What an antibody needs at the surface of an HNH endonuclease domain

Our target is an HNH endonuclease domain-containing protein from Sporosarcina sp. 6E9, and our binder is an antibody Fv.

Here is the target sequence, possibly one domain of the protein: MNNYELTKFIQSRNESHSDEVIINHIENITKRESLIEYRELLLTYSEPRCFYTNATLVEGKSKVVVDHFIPWSFVHSGNLWNFVLTTPSLNSRKGSKLPSNEYINKLFQRNELLTNVKDQNVREEFAKYKESTVEKLYGYAEINGFQTGWTP

And here is the starting design: VH: QVQLQQSGAELAKPGASVNLSCKASGYTFTRYRIHWVKQRPGQGLEWIGYIYPSSGYVSYNQQFKDKATLTADKSSSTAYMQLSRLTYEDSSVYYCARLLIVPFEGVDDDDVWGTGTTVTVSS VL: DVLMTQIPLSLPVSLGDQASISCRSSQNLLSRFLRRNVEWYLQKPGQSPKLLIYKVSNRYSGVPDRFSGSGSGTDFTLKISRVEAEDLGVYYCFQFRPDFSTFGSGTKLEIK

Structure prediction before any mutation:
């Protein structure tokens, strides 16, 4: 993917989010419902630890949340390969920052475990997944001014 | 072979506490939830909760959150359930189980139950 | 909390009959990931429960092909095409969720 193609992708996503408050409200409702489903998936198929700190999570709908590893404000899409479990406080502190690149390999290891689940819907979520896509998106987010190096 | 060996029968008085154990063998203890299930004489199965031994994460049936405490000892591959403030209604058989919920590639897909521990609460 | 309602509570049959047991979840679990986490168990007197069907329709190892499971949405069914004496006992449905799991009330399969 050359710089012009990535620029078009980023511009398309950013322009979409500068639009009507109503559109943003509908997207937030849909995103919230989708994240609930993925929260339950991650709690079912993976060890219930905070992705960033490895600390044990505490049971509770308000105590375990899903974070976009590469911020939603850059990718503008919901992908299981980009979702991790954490606490509300760490999710808030991370905001739109990129995690330190040491977490990229941890994400790859986590995603490998999920590809081993014998479930067709999970396999479909990874059908077009490539580690190289994650690395490219991370690098382009940094080039486009997203702060990197975030740690808990 | 995957096995769950449960501790022997318990006789206790109302108000006391008991500790039940469930020792796992034949598999990697920390990779699987251990579920606990209650069955009163002549009654159905009641799910109590589970523990994920590696993290210590627990999930409880709301009805049991003030009755049961689940723990695990990774070094001995043993899961524990403490029942507190016993009443006559706690007299039951208690099972531990490794349930097959979602199979994984390259992992044994075993569903294994202990034989149960009978707890009798009597004055 | 989710309830699993089983129907019937008692199912008298003759050997060789077809038997059908229903289980209904009180909560609409249309999550494409979680709706398949429904299982069926058989418990014979004095024994631990034994898994028959997992993920709605998959037979567990060693379970005869006369057992079949089906369902969608909130409604799930276990069928036995020809009941044999070894099939008698109490059947339970079970639904797993990471924050809450539950057994159905049970169905006693017994001879008329």
């Amino acid at each position: 993917m050359n710089n012009y193609e990535l620029t078009k992708f980023i511009q398309s996503r950013n322009e979409s989010h500068s639009d009507e408050v109503i559109i943003n409200h509908i997207e937030n409702i849909t995103k919230r419902e989708s994240l609930i489903e993925y929260r339950e998936l991650l709690l079912t198929y993976s060890e219930p630890r905070c992705f960033y700190t490895n600390a044990t999570l505490v049971e509770g709908k308000s105590k375990v949340v899903v974070d976009h590893f590469i911020p939603w404000s850059f990718v503008h899409s919901g992908n299981l390969w980009n979702f991790v479990l954490t606490t509300p406080s760490l999710n808030s502190r991370k905001g739109s920052k990129l995690p330190s690149n040491e977490y990229i390999n941890k994400l790859f290891q986590r995603n490998e475990l999920l590809t081993n689940v014998k479930d067709q819907n999970v396999r479909e979520e990874f059908a077009k997944y490539k580690e190289s896509t994650v690395e490219k998106l991370y690098g382009y987010a940094e080039i486009n001014g997203f702060q990197t190096g975030w740690t808990p | 072979q995957v096995q769950l060996q449960q501790s022997g029968a318990e006789l206790a008085k109302p108000g006391a506490s008991v500790n039940l154990s469930c020792k796992a063998s034949g598999y990697t203890f920390t990779r699987y939830r251990i579920h606990w299930v209650k069955q009163r004489p002549g009654q159905g199965l009641e799910w109590i909760g589970y523990i994920y031994p590696s993290s210590g994460y627990v999930s409880y049936n709301q009805q049991f959150k003030d009755k049961a405490t689940l723990t695990a000892d990774k070094s001995s591959s043993t899961a524990y359930m403490q029942l507190s403030r016993l009443t006559y209604e706690d007299s039951s058989v208690y099972y531990c189980a490794r349930l097959l919920i979602v199979p994984f590639e390259g992992v044994d897909d075993d569903d294994v139950w202990g034989t149960g521990t009978t707890v009798t609460v009597s004055s | 909390d989710v309830l699993m309602t089983q129907i019937p509570l008692s199912l008298p049959v003759s050997l060789g009959d077809q038997a059908s047991i229903s289980c209904r979840s009180s909560q609409n679990l249309l999550s494409r990931f979680l709706r398949r986490n429904v299982e069926w168990y058989l418990q014979k007197p004095g024994q631990s429960p034994k898994l028959l069907i997992y993920k709605v329709s998959n037979r567990y190892s060693g379970v005869p092909d006369r057992f079949s499971g089906s369902g969608s949405g909130t409604d799930f069914t276990l069928k036995i095409s020809r009941v044999e004496a070894e099939d008698l006992g109490v059947y339970y449905c079970f639904q797993f969720r990471p924050d809450f799991s539950t057994f159905g009330s049970g169905t006693k399969l017994e001879i008329k």

Numbering runs sequentially along each chain. I call binder residues heavy or light, and all others are the target's. The site has three parts: a largely helical stretch from E37 to Y45, loops carrying E47 to R49 and T56 to E59, and a segment from N116 to R123. Broadly, the light chain meets the first, heavy CDR-H2 the second and heavy CDR-H3 the third.

Nothing here is measured: the structures are computed, and each change in binding reflects a model's assessment of the interface. We compare each mutant with the best design so far, and keep its edits only if it does better.

Mutant 1. The predicted effect of heavy S55P/S59H on binding is negative. In CDR-H2, heavy S55 makes backbone hydrogen bonds to E47 and T56, and proline keeps only the second. Its neighbor, heavy S54, also loses its bond to E47. Heavy H59 still bonds to E59, so I suspect the proline, which lacks an amide hydrogen and restricts the loop.

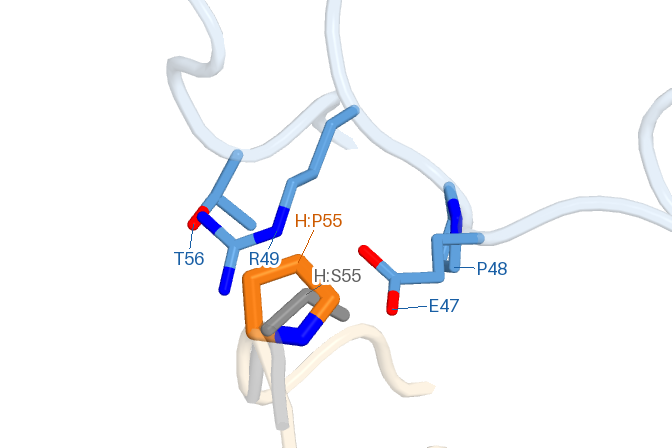
Heavy S55P beside E47, P48, R49 and T56, with the old side chain gray, the new one orange and the target blue. The close-ups each come from a single predicted structure, whose polar contacts are dashed; a bond that most other predictions lack is treated as absent in the text.

Mutant 2. The heavy F104I, light R32F variant is predicted to bind about as well as the starting design. In CDR-H3, heavy I104 keeps the contact with N116 but loses V117. In CDR-L1, light F32 gives up arginine's salt bridges to E37 and E125 and only grazes E37. Apparently those exposed charge pairs contribute little.

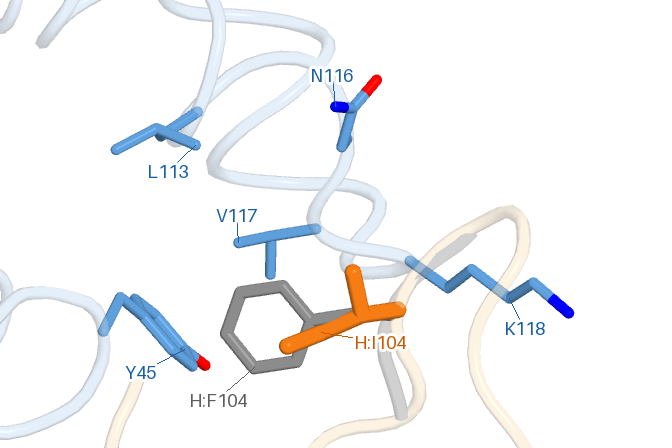
Heavy F104I near Y45, L113, N116, V117 and K118.

Mutant 3. Following heavy Y52G/P103G, predicted binding is greatly reduced, and the model cannot place the antibody reliably. Beforehand, heavy Y52 rests on E47 and P48, while heavy P103 lies against K118 and bonds to its backbone. Two glycines probably remove that packing and loosen both loops.

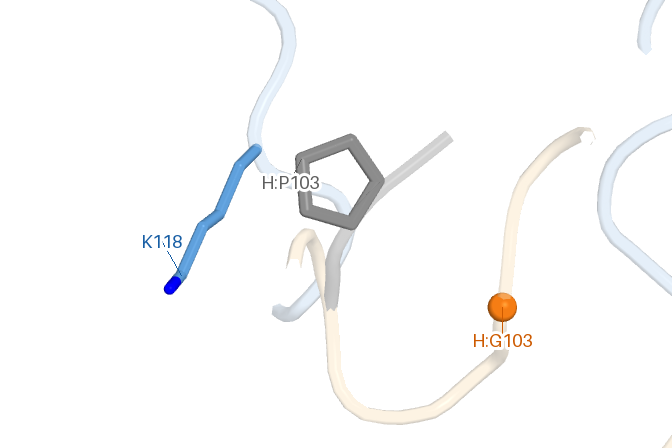
Heavy P103G with K118, overlaid on the earlier design's pose.

Mutant 4. The effect of heavy S59R with light S31N/F33N/L34R on modelled binding is strongly negative. With no trustworthy complex, we must reason from the old contacts. Heavy S59 bonds to E59, light S31 brushes E37, and light L34 lies against E40. Light F33 nestles among E37, Y38, L41, N121, V122 and E125. A small polar asparagine seems a poor substitute there, though any of these edits could contribute.

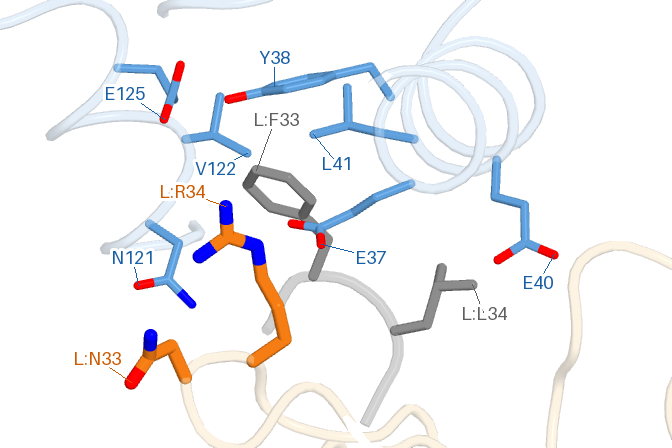
Light F33N/L34R among E37, Y38, E40, L41, N121, V122 and E125, overlaid on the earlier pose.

Mutant 5. The heavy S55T, light F33Y variant is predicted to be a much weaker binder, and its placement is uncertain. Notice how small these edits are. Threonine adds a methyl where heavy S55 fits against E47, R49 and T56, and tyrosine adds a hydroxyl to the closely surrounded ring of light F33. Either spot may lack room.

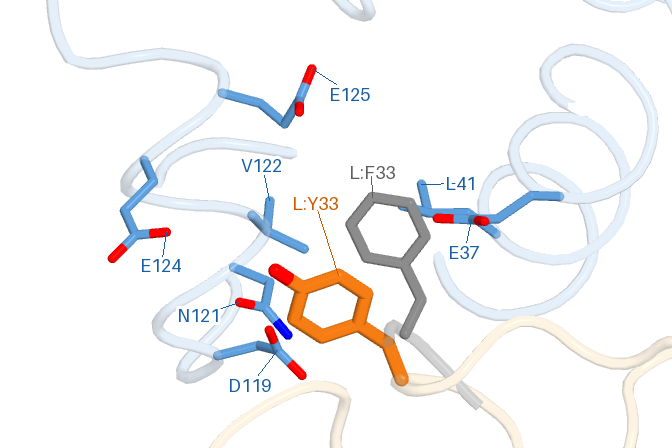
Light F33Y near E37, L41, N121, V122 and E125, overlaid on the earlier pose.

Mutant 6. Following heavy S54D/F104N, predicted binding is enhanced. Heavy D54 keeps the backbone bond to R49 and adds a salt bridge with it, although it trades a hydrogen bond to E47 for a close like charge. Heavy N104 holds V117 but loses N116, and heavy Y60 gains a backbone bond to E59. The salt bridge is a plausible explanation, but the edits come together. We carry both forward.

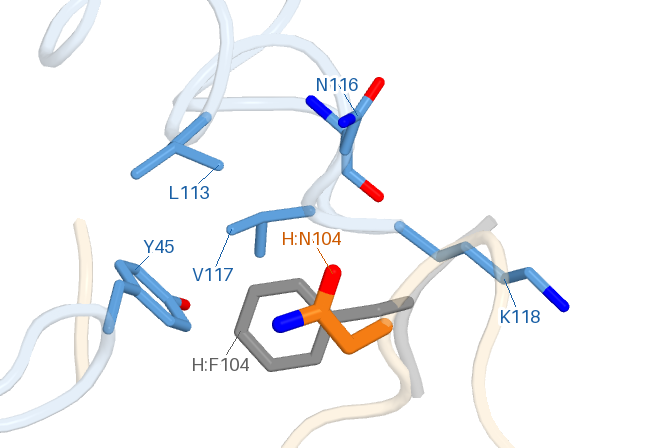
Heavy F104N near Y45, L113, N116, V117 and K118.

Mutant 7. The computed effect of heavy Y52N/Y57L with light F96Y/F100Y is strongly negative, leaving no dependable complex. Heavy Y52 and Y57 both cover P48, and heavy Y57 also reaches L43, L57 and E59. In CDR-L3, light F96 rests on T44, while light F100 has no consistent contact. Shrinking both tyrosines may uncover the patch around P48, but we cannot apportion the loss.

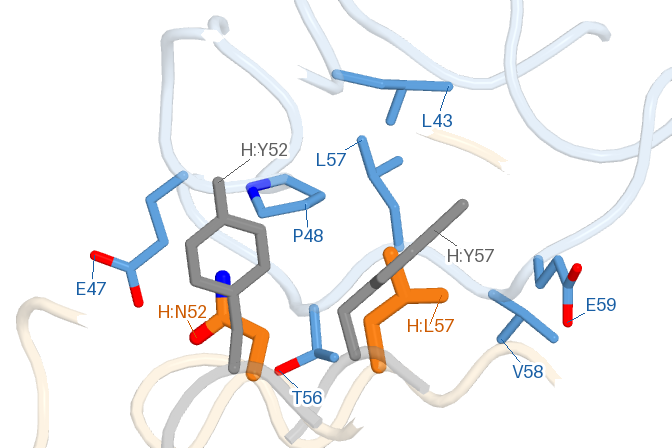
Heavy Y57L/Y52N near L43, E47, P48, L57 and E59, overlaid on the earlier pose.

Mutant 8. The heavy S55V, light S31G variant is a weaker predicted binder than the best design so far, mutant 6. Heavy V55 touches P48, R49 and T56, but serine's backbone bond to T56 disappears, as does that of heavy D54 to R49. Light G31 loosens the contact with E37. A branched side chain may push CDR-H2 out of position.

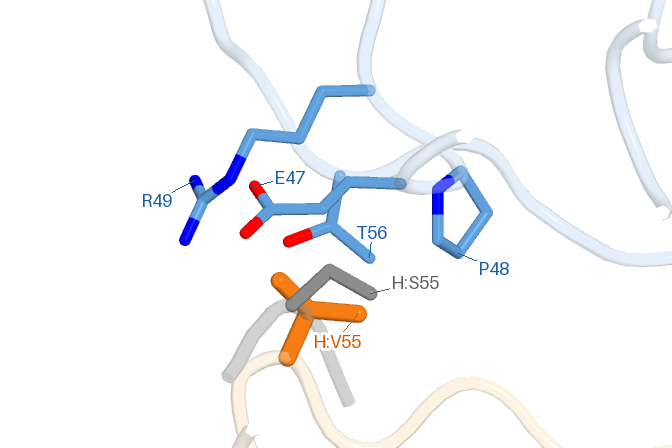
Heavy S55V beside E47, P48, R49 and T56.

Mutant 9. Following light F33L/K55R/F96G/R97K, modelled binding is sharply reduced, and no reliable structure emerges. Light K55 and R97 pair with D119 and E40, and their replacements at least keep the charge. Light F33 and F96, however, lose the rings that lie against L41 and T44. Lost packing is my likelier explanation, although salt bridges also depend on reach.

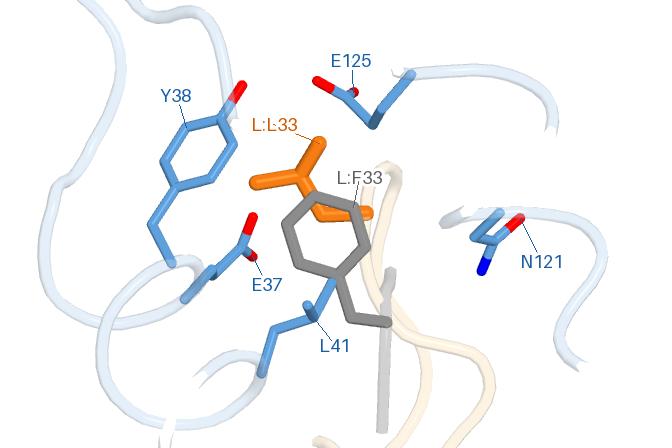
Light F33L among E37, Y38, L41, N121 and E125.

Mutant 10. The predicted effect of heavy S55V/P103Q is negative. Heavy Q103 keeps the backbone bond to K118 but loses proline's packing there. Valine again costs CDR-H2 its backbone bonds to T56 and R49. Seeing the same loss with two different partner edits makes heavy V55 the stronger suspect.

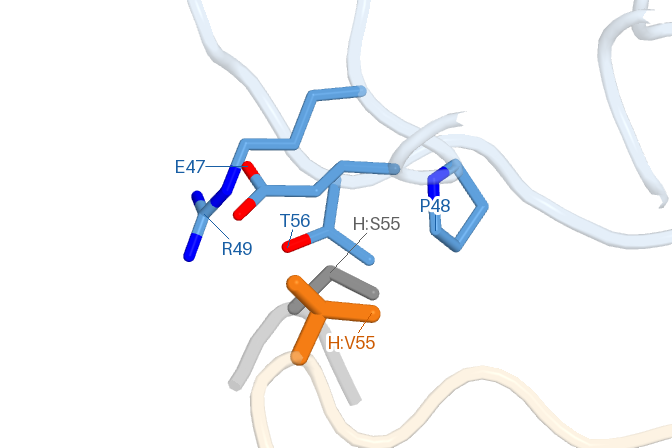
Heavy S55V with E47, P48, R49 and T56.

Mutant 11. The heavy D54S/P103Q variant is expected to bind more weakly than the best design so far. Heavy S54 regains its hydrogen bond to E47 but gives up both the salt bridge and the backbone bond to R49. Heavy Q103 lies against K118, this time without the backbone bond. Two loops lose an anchor, which could explain the decline.

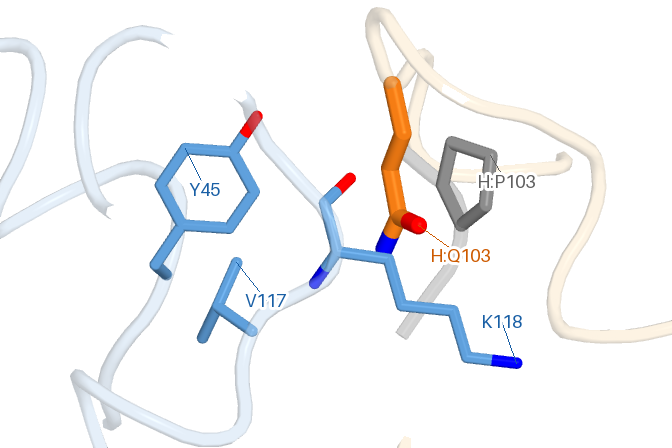
Heavy P103Q near Y45, V117 and K118, with the old binder overlaid on the new pose.

Mutant 12. Following heavy D54Y with light F33Y, predicted binding falls steeply, and the complex is too uncertain to read. Heavy Y54 removes the charge that pairs with R49 and puts a large ring beside E47. Light Y33 again adds a hydroxyl near L41 and N121. Both mutants carrying that tyrosine fare badly, though neither tests it alone.

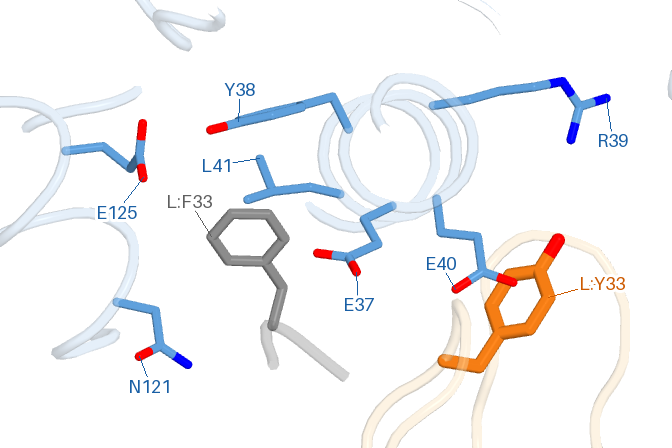
Light F33Y near E37, Y38, L41, N121 and E125, overlaid on the earlier pose.

Mutant 13. The effect of heavy Y52L/D54S/P103Q/N104F on predicted binding is positive, and this becomes the best design so far. Heavy L52 keeps P48 and releases E47. Heavy S54 bonds to both E47 and R49, heavy Q103 both packs and bonds with K118, and heavy F104 covers N116 and V117. Compare mutant 11, which shares two of these edits: adding heavy L52 and F104 turns a loss into a gain, perhaps by seating both loops better. So the salt bridge to R49 is dispensable. With two positions reverted, we carry only heavy Y52L/P103Q relative to the start.

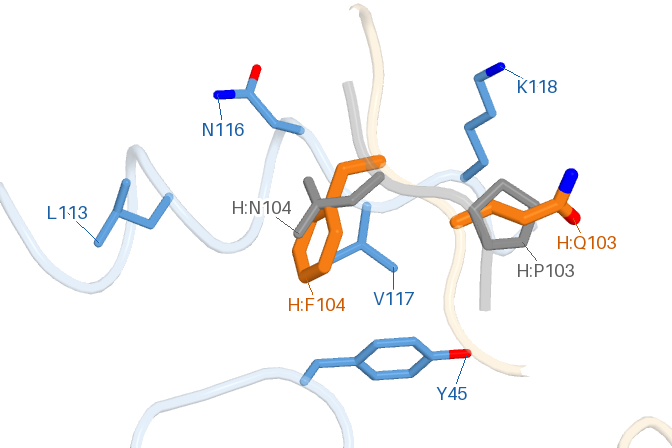
Heavy N104F/P103Q near Y45, L113, N116, V117 and K118.

Mutant 14. The light F96L/D99L variant is a far weaker predicted binder than mutant 13, with no convincing placement. Light F96 loses the ring that rests on T44, and light D99 loses the charge that pairs with R39. Leucine cannot replace that salt bridge, and either edit could loosen CDR-L3's hold on the helix.

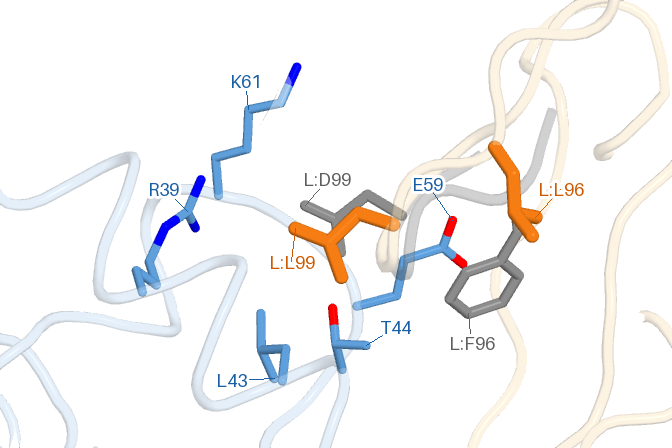
Light D99L/F96L near R39, L43, T44, E59 and K61.

Mutant 15. Following light R32K/R36S, computed binding is enhanced, and we keep both edits. Light R32 forms salt bridges to E37 and E125 and a hydrogen bond to Y38, whereas lysine only brushes E37 and N121. Light position 36 makes no lasting contact before or after. The contacts do not explain this gain.

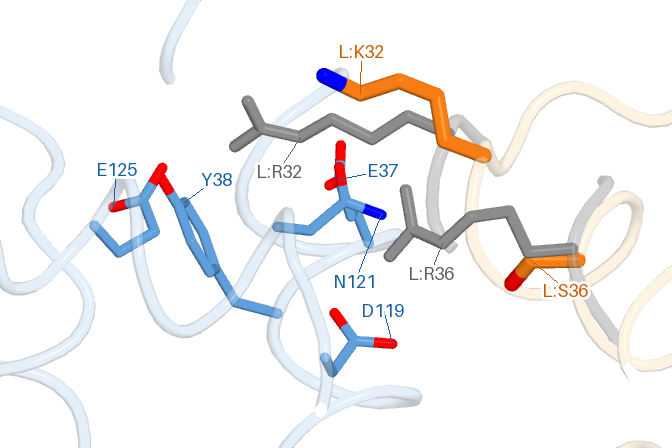
Light R32K/R36S with E37, Y38, D119, N121 and E125.

Mutant 16. The predicted effect of light K32R/R35K is neutral, so we stay with mutant 15. Light R32 recovers its salt bridge with E37, while light position 35 still has no stable contact. As in mutant 2, that bridge seems to matter little.

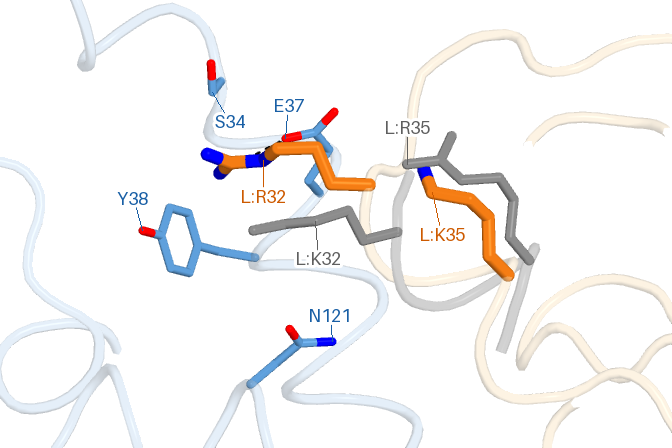
Light K32R/R35K with S34, E37, Y38 and N121.

The best design overall is mutant 15, carrying heavy Y52L/P103Q and light R32K/R36S. It has a confidently modelled interface and is predicted to bind far better than the start.

Here is its sequence: VH: QVQLQQSGAELAKPGASVNLSCKASGYTFTRYRIHWVKQRPGQGLEWIGYILPSSGYVSYNQQFKDKATLTADKSSSTAYMQLSRLTYEDSSVYYCARLLIVQFEGVDDDDVWGTGTTVTVSS VL: DVLMTQIPLSLPVSLGDQASISCRSSQNLLSKFLRSNVEWYLQKPGQSPKLLIYKVSNRYSGVPDRFSGSGSGTDFTLKISRVEAEDLGVYYCFQFRPDFSTFGSGTKLEIK

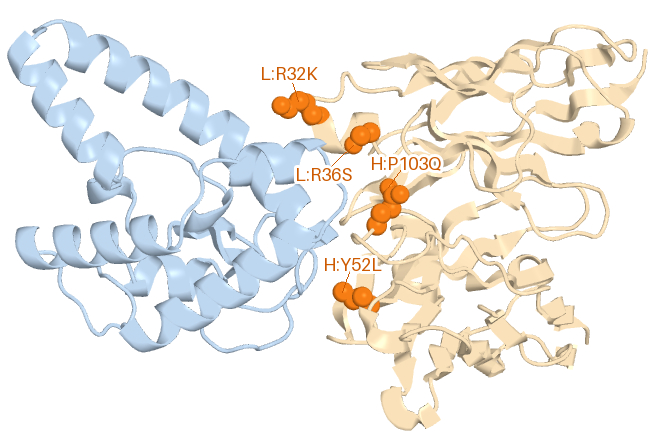
The final complex, with the target pale blue, the binder pale orange and side chains that differ from the start as orange spheres.

So what does this target want? Along the helix, the predictions favor phenylalanine at light 33, which ends up against L41, T44 and Y45, and at light 96, against T44. Around these rings they favor complementary charges: light R97 for E40, light D99 for R39 and light K55 for D119. Heavy R33, never varied, bonds to the backbone of L43 and T44.

At the target's loops, they favor heavy L52 and Y57 over P48, and small polar residues at heavy 54, 55 and 59 for hydrogen bonding. Serine serves at all three, and aspartate also fits heavy 54. In CDR-H3, they favor backbone bonds from heavy Q103 and E105 to K118 and N116, heavy F104 against V117, and acidic heavy E105 and D109 facing R123 and K118. Light 32 and heavy 104 appear relatively tolerant.

The predictions argue against proline or branched residues at heavy 55, glycines at heavy 52 and 103 together, and replacing light F33 or F96, even with tyrosine. Each warning comes from combined edits, so hold it with some caution. On the whole, the modelled designs do best when the aromatic packing and backbone bonds survive, and an extra salt bridge is no guarantee of improvement.